Student: What are we starting with?

The target, a RelE/StbE replicon stabilization toxin: MRHSFEVSKSLEKEMEKLQKKNKRRFEALLSKMGEILDNPYHFKPLRHDMKGLRRVHIDKSFVLVFEIVEAENKVIFWDIAHHDDIYK

The starting binder, a nanobody: EVQLVESGGGLVQPGGSLTLSCAASGFNFYVFDMAWYRQAPGKKRELVAGISTGGSTKYMDSVKGRFTISRDNAKNSVYLQMNSLRAEDTAVYYCARTFWSPDGGVSFGHWGQGTLVTVSS

The two are predicted to dock like this:
């Protein structure tokens, strides 16, 4: 059984921009979202105080941030950001 | 706030046709994959057809050549044209927001309420 999902409003807006401006990255994002929904626990949470938040590269430069809501068997996709902006 | 509203179901004779519609609201429709599922009494819900943001389509084997999924991003709508209907197509049909996976599974973010299709001689 696959997880259900939600997408934040900010990520929806970024998805709109990507679809128009960078179709390759947009397709990579969608593919990674599907992969996550098949096995969300494959991707480890952030260390320290970022409980439940997980990160995965969608390509060399960008990272998708998501959260697993275990009580609801649901994944929330929060944001994409440049690799350099995430590690801070 | 995500809402999907199916319509267009009804009673039809074998060999007949129906067009199902799904009106979407509460999200940016055109950046998500969409699908139709169905559930017959006493059976598991099954994927019928899916359509990607780019327009690529996928169908379960038993409906290939008979059903056509389409989307209209300007109207935030998904359609299922069903032709050559058979008794085994009788089910409640659900529109779903989804993402396709590399392993062939389909995950959904929300279901609609469904619309009943009855194919009866």

How do they fit together?

Tutor: Everything said here about structures and binding comes from computational prediction, not measurement. Residues are numbered sequentially along each chain, not by an antibody scheme.

In the binder's CDR1 loop, N28 and Y30 hydrogen-bond to target E16, and N28 also to E12. Binder V31 and F32 cover a patch that includes target F5, V7, M15 and F26. In CDR3, F99 lies against target F5, L30 and M33, while S101 hydrogen-bonds to target D38. We'll compare each variant with the parent sequence, meaning the best design so far.

Student: If the N28T variant were built, would it beat the starting design at binding the target?

Tutor: Most likely, yes. Threonine keeps the backbone and side-chain hydrogen bonds to target E12 and still rests against E16. Its hydrogen bond to E16 goes, as does one from binder Y30 to target Q19, so the contacts don't explain the gain. N28T is carried forward.

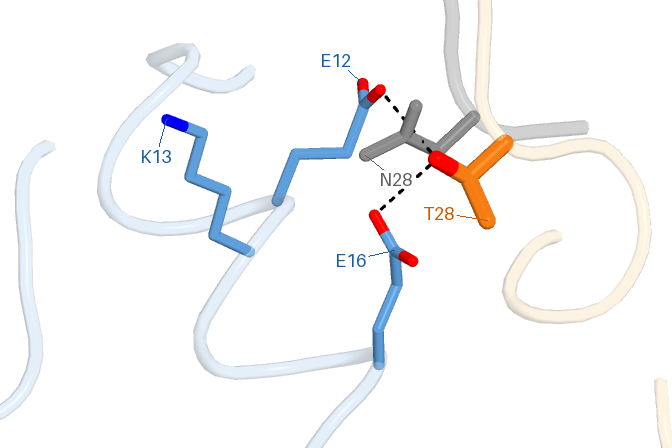
N28T beside target E12, K13 and E16, with the old side chain gray, the new one orange and target residues blue. In every panel, a dashed line is a polar contact in that particular model; only those that persist from model to model count as bonds in the text.

Student: I'm worried that T28K, S107Y and G109I together might wreck binding. Should I be?

Tutor: Yes, binding is predicted to worsen, and the binder sits differently. Residue 28 leaves target E12 and E16 for a salt bridge with E35, residue 107 moves from target L37 to F5, and I109 finds no steady partner. No single change can be blamed, and none is kept.

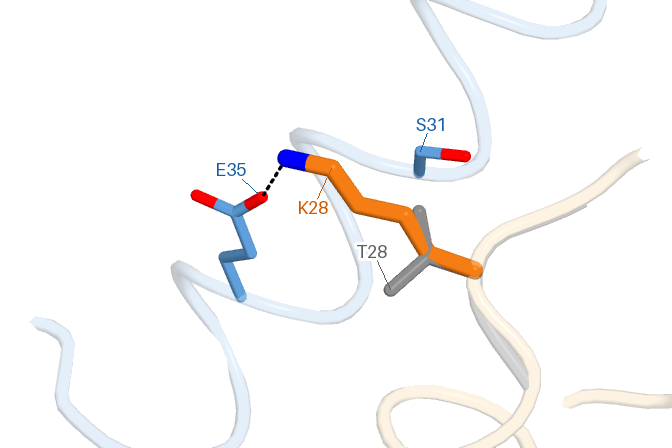
T28K with target S31 and E35, the old binder laid onto the new pose.

Student: Does T53N give better affinity than the parent sequence has?

Tutor: No, poorer predicted affinity. Both side chains at this CDR2 position touch target F26. Threonine's methyl group may suit that aromatic ring better than a polar amide does, so T53 stays.

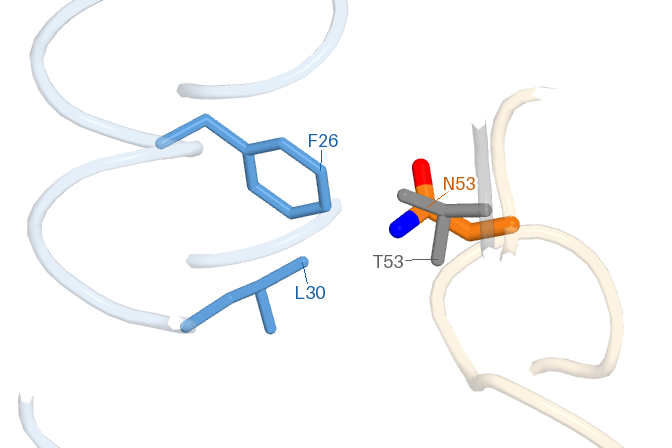
T53N near target F26 and L30.

Student: Would the binder bind better or worse after F99I?

Tutor: Far better, by prediction. In the parent sequence, phenylalanine contacts target F5, M15, L30, M33 and L37. Isoleucine keeps only F5, M33 and L37. Touching more residues isn't necessarily fitting better: a compact, branched side chain may settle into this hydrophobic patch more easily than a broad ring. F99I joins the parent sequence.

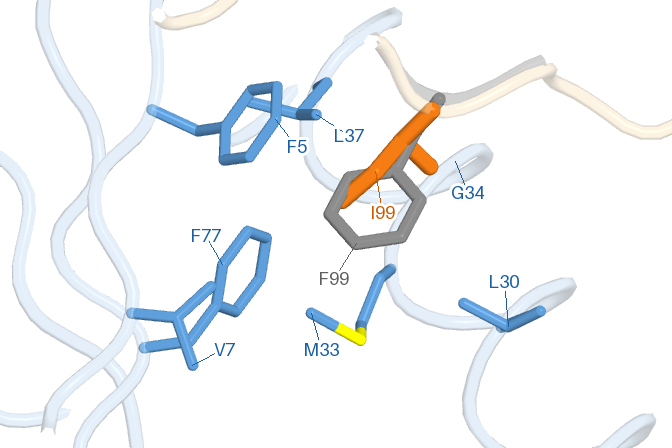
F99I among target residues including F5, L30, M33 and L37.

Student: Is the I99L variant an improvement over the parent sequence?

Tutor: No, it's a predicted step backward. Leucine keeps isoleucine's partners and adds target F77. Elsewhere, binder V31 gains contact with target E16, while binder S101 loses target G34. The isomers are similarly greasy, so shape probably matters, with isoleucine branching closer to the backbone. I99 stays.

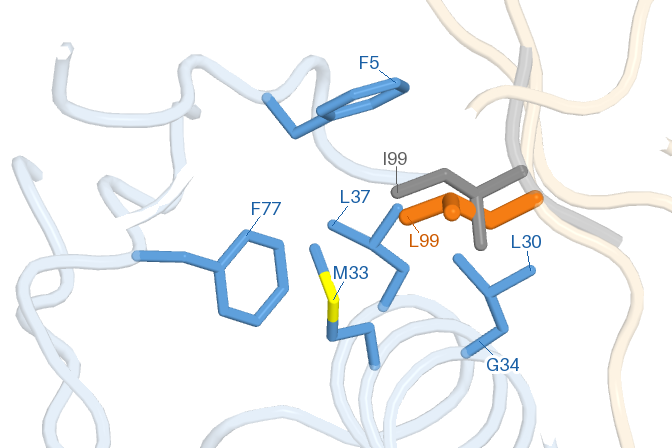
I99L with target F5, M33, L37 and F77.

Student: Suppose F32M, I99L and D103N were combined. Would that beat the parent sequence?

Tutor: Probably not; it's expected to fall far short. No reliable binding arrangement emerges, so there are no new contacts to read. Binder F32 and I99 both lean on target F5 in the parent sequence, and disturbing them together may undermine the hydrophobic center. The effect of removing binder D103's charge can't be separated out. All are dropped.

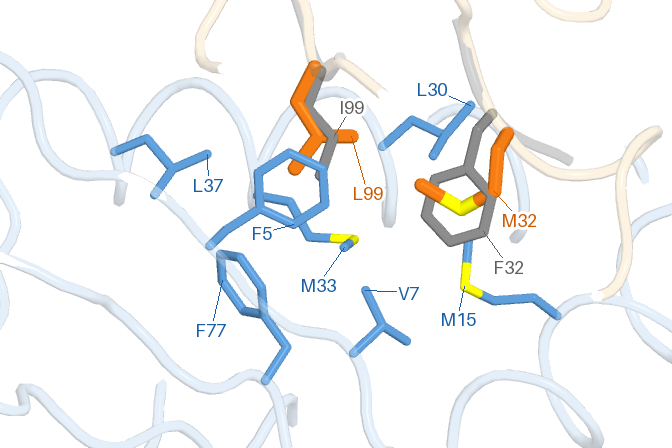
I99L and F32M with target F5, V7, M15, M33 and L37.

Student: Should I worry that V31L, D103S and G105R might spoil binding?

Tutor: No, they're predicted to enhance it. L31 keeps valine's contacts with target M15, Q19 and F26 and also reaches E16. D103S replaces a negative charge near target D38 with a hydrogen bond to it. Where glycine only grazed target R2, R105 forms a salt bridge with D38, though it also lies against the like-charged R2.

Binder F32 loses contact with target E12, and binder T53 with target F26. Fuller packing and better charge matching plausibly outweigh that, but the credit belongs to the set, and all three are kept.

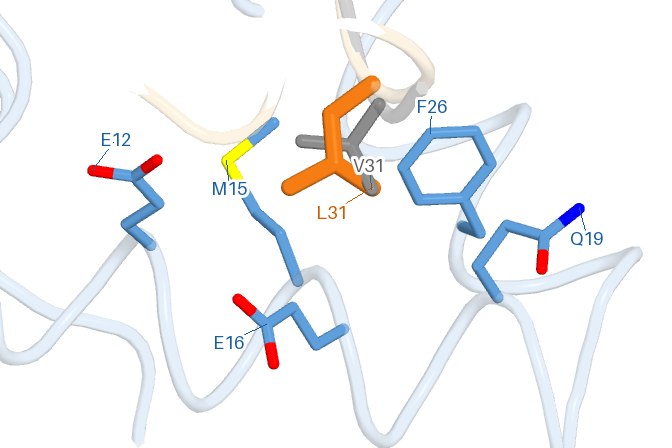
V31L beside target M15, E16, Q19 and F26.

Student: Does G109H raise affinity over the parent sequence?

Tutor: No, the computed affinity is poorer. Histidine, like glycine, only brushes target S4 and F5. Binder R97 gains a hydrogen bond to the backbone of target F5, and binder R105's charge is no longer close to target R2. Both look helpful, so the contacts leave the loss unexplained. G109 stays.

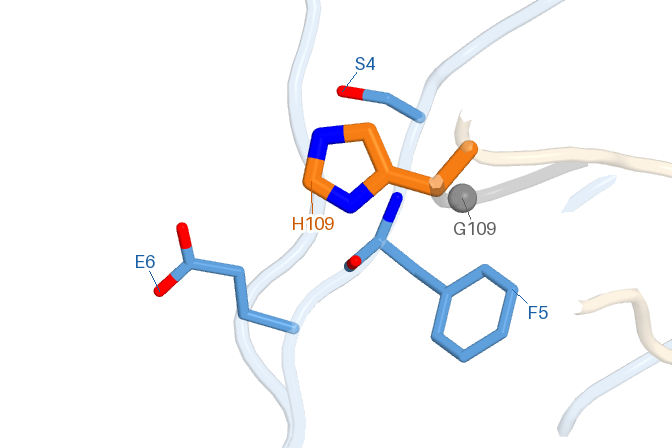
G109H near target S4, F5 and E6.

Student: Would binding be better or worse after G26A, L31Y and S107N?

Tutor: Far worse, according to the prediction, which can't place the binder with confidence. In the parent sequence, G26's backbone hydrogen-bonds to target K9, L31 lies against target M15 and F26, and S107 touches target L37. Added bulk at any of these could interfere. None is kept.

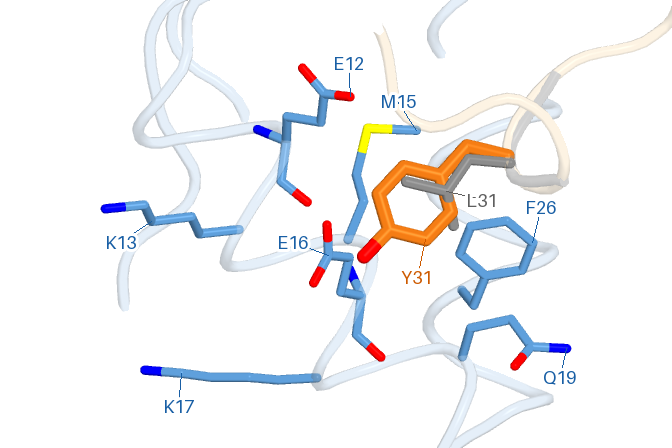
L31Y with target M15, E16, Q19 and F26, the variant laid onto the earlier design's pose.

Student: Is F108V an improvement for binding the target?

Tutor: Yes, a predicted improvement. Both residues only skim target H3, S4 and F5, so direct contacts offer no explanation. A smaller side chain might help CDR3 settle, but that is conjecture. V108 is carried forward.

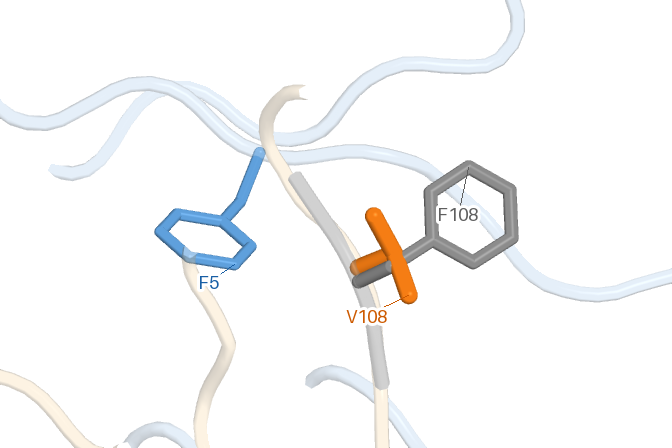
F108V near target F5.

Student: If F32Y were built, would it outdo the parent sequence?

Tutor: Probably not; they're expected to be even. Tyrosine stays against target F5 and V7, loses M15 and hydrogen-bonds to E12, which binder L31 now touches too. The polar gain may offset the lost packing. F32 stays.

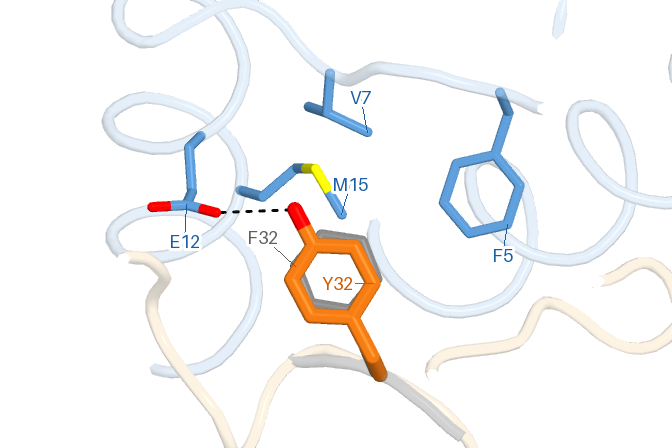
F32Y with target F5, V7, E12 and M15.

Student: I'm worried L31E, I99L and G109D might wreck binding. Should I be?

Tutor: Yes, binding is predicted to worsen greatly, with no dependable pose. L31E puts a negative charge where leucine met hydrophobic target M15 and F26 and acidic E16. That looks unfavorable, but I99L already does worse alone, and G109D adds another charge, so the cause isn't isolated. The parent sequence stands.

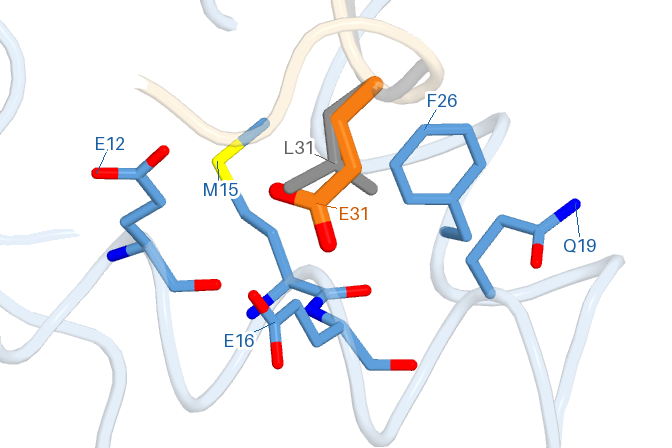
L31E with target E12, M15, E16 and F26, the variant laid onto the earlier design's pose.

Student: Does V106Q give this binder better affinity?

Tutor: No, about equal predicted affinity. Residue 106 hydrogen-bonds to target R2 through its backbone, which either amino acid can supply. Binder R105 loses its salt bridge to target D38 without evident cost, suggesting that bridge isn't essential. V106 stays.

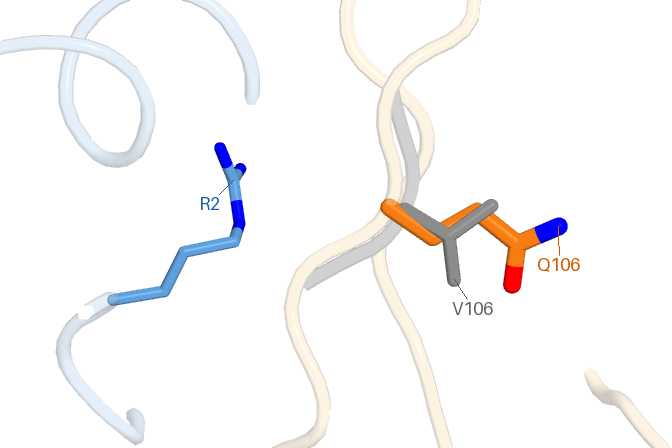
V106Q beside target R2.

Student: Would it bind better or worse with W100Y, P102N and S107F?

Tutor: Worse, as modelled. Residue 100 loses its faint contact with target L30 and G34. Residue 102 trades packing against target S31 and E35 for a hydrogen bond to S31. F107 spreads over target R2, L37 and D38 but lacks serine's hydrogen bond to R2, and binder F32 comes off target F5. Losing proline's rigidity or adding bulk at 107 might shift the fit. None is kept.

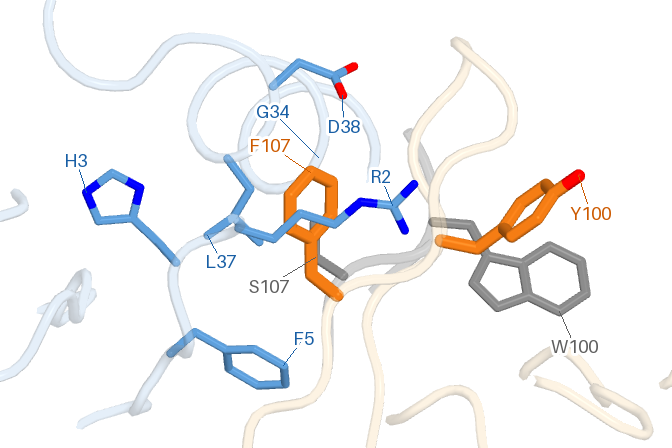
S107F and W100Y with target R2, G34, L37 and D38.

Student: Is T28G an improvement over the parent sequence?

Tutor: No, it's predicted to be on par. Threonine here packs against and hydrogen-bonds to target E12 and E16, whereas glycine keeps only the backbone bond to E12. That bond may be what counts, and the earlier N28T gain may owe more to removing asparagine. T28 stays.

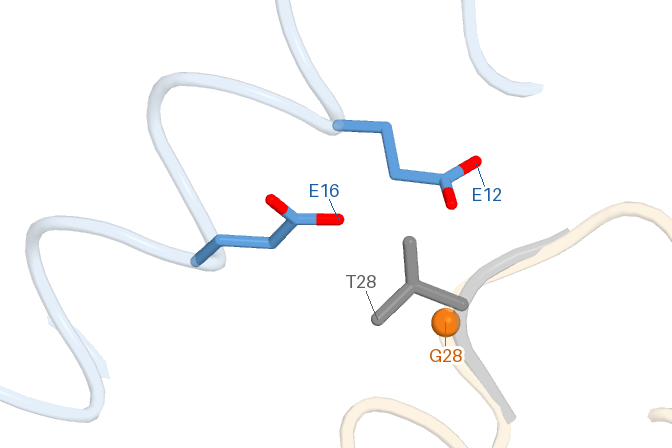
T28G beside target E12 and E16.

Student: Would a variant with T28Y, F32V and I99F beat the parent sequence?

Tutor: Probably not; it's predicted to fall far short, in a different pose. Y28 moves to target S31, G34 and D38, V32 to target L30, and F99 to target E12, M15 and E16. CDR1 and CDR3 roughly exchange territories, perhaps because the reshaped side chains no longer match their original patches. These changes are dropped.

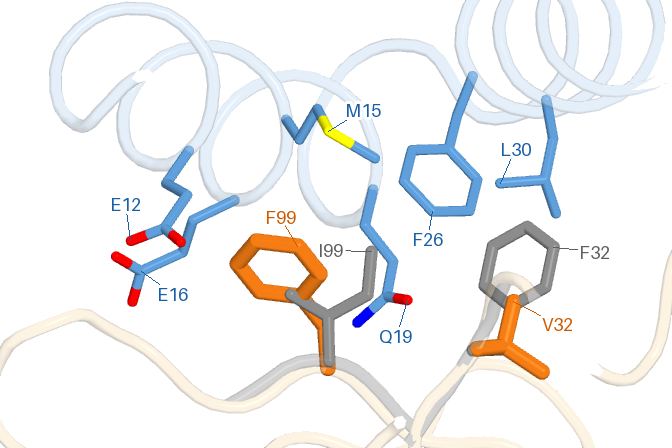
I99F and F32V with target E12, M15, E16 and L30, the old binder laid onto the new pose.

Student: Should I be worried about L31Y by itself?

Tutor: Yes, predicted binding is far worse. Tyrosine touches the same target residues as leucine: M15, E16, Q19 and F26. But binder T28 loses all its contacts with target E12, including the backbone bond, while binder S101 and P102 gain packing against target D38 and G34, respectively. The larger ring may lever CDR1 out of place, which could also contribute to the earlier result with G26A and S107N. L31 stays.

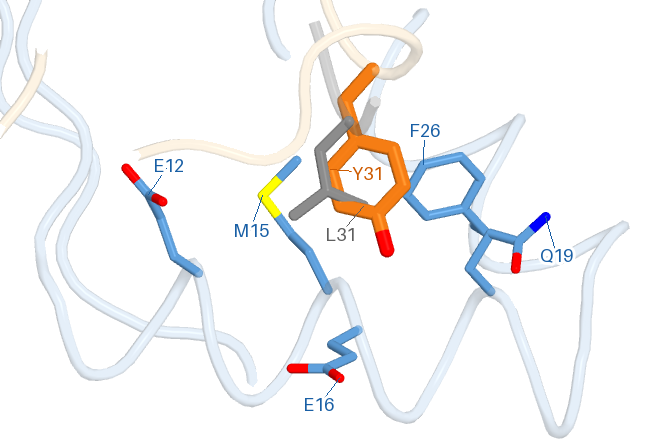
L31Y among target E12, M15, E16, Q19 and F26.

Student: Which design comes out best overall?

Tutor: The one carrying N28T, V31L, F99I, D103S, G105R and F108V. It is predicted to bind far better than the start, with a confidently modelled interface.

Its sequence: EVQLVESGGGLVQPGGSLTLSCAASGFTFYLFDMAWYRQAPGKKRELVAGISTGGSTKYMDSVKGRFTISRDNAKNSVYLQMNSLRAEDTAVYYCARTIWSPSGRVSVGHWGQGTLVTVSS

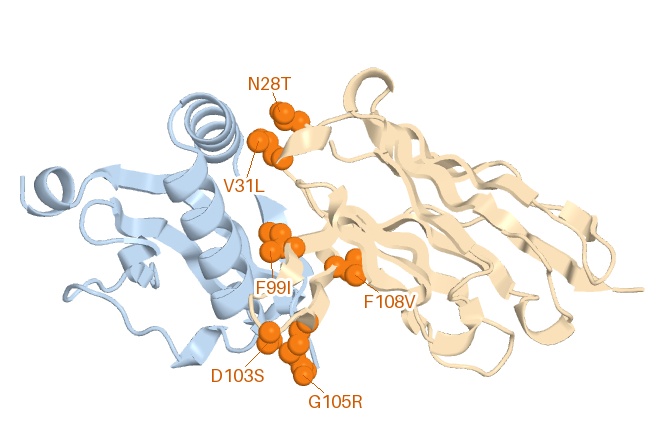
The final complex, with the target pale blue, the binder pale orange and side chains that differ from the start as orange spheres.

Student: So what does this target want from a binder?

Tutor: The predictions favor a closely fitted hydrophobic center: leucine at binder position 31 against target M15 and F26, phenylalanine or tyrosine at 32 against target F5 and V7, and isoleucine at 99 against target F5, M33 and L37.

Around it, they favor backbone hydrogen bonds from binder 28 to target E12, with threonine or glycine, and from binder 106 to target R2, with valine or glutamine. Near target D38, the favored binder has S101, S103 and R105 and no aspartate at 103, although their separate contributions are unknown. Valine is preferred to phenylalanine at binder 108.

In the binder, the predictions argue against tyrosine at 31, leucine or phenylalanine at 99, asparagine at 53 and histidine at 109. Glutamate at 31 is suspect too, though it appears only in combination. At the center, side-chain shape seems to matter more than how many target residues it touches.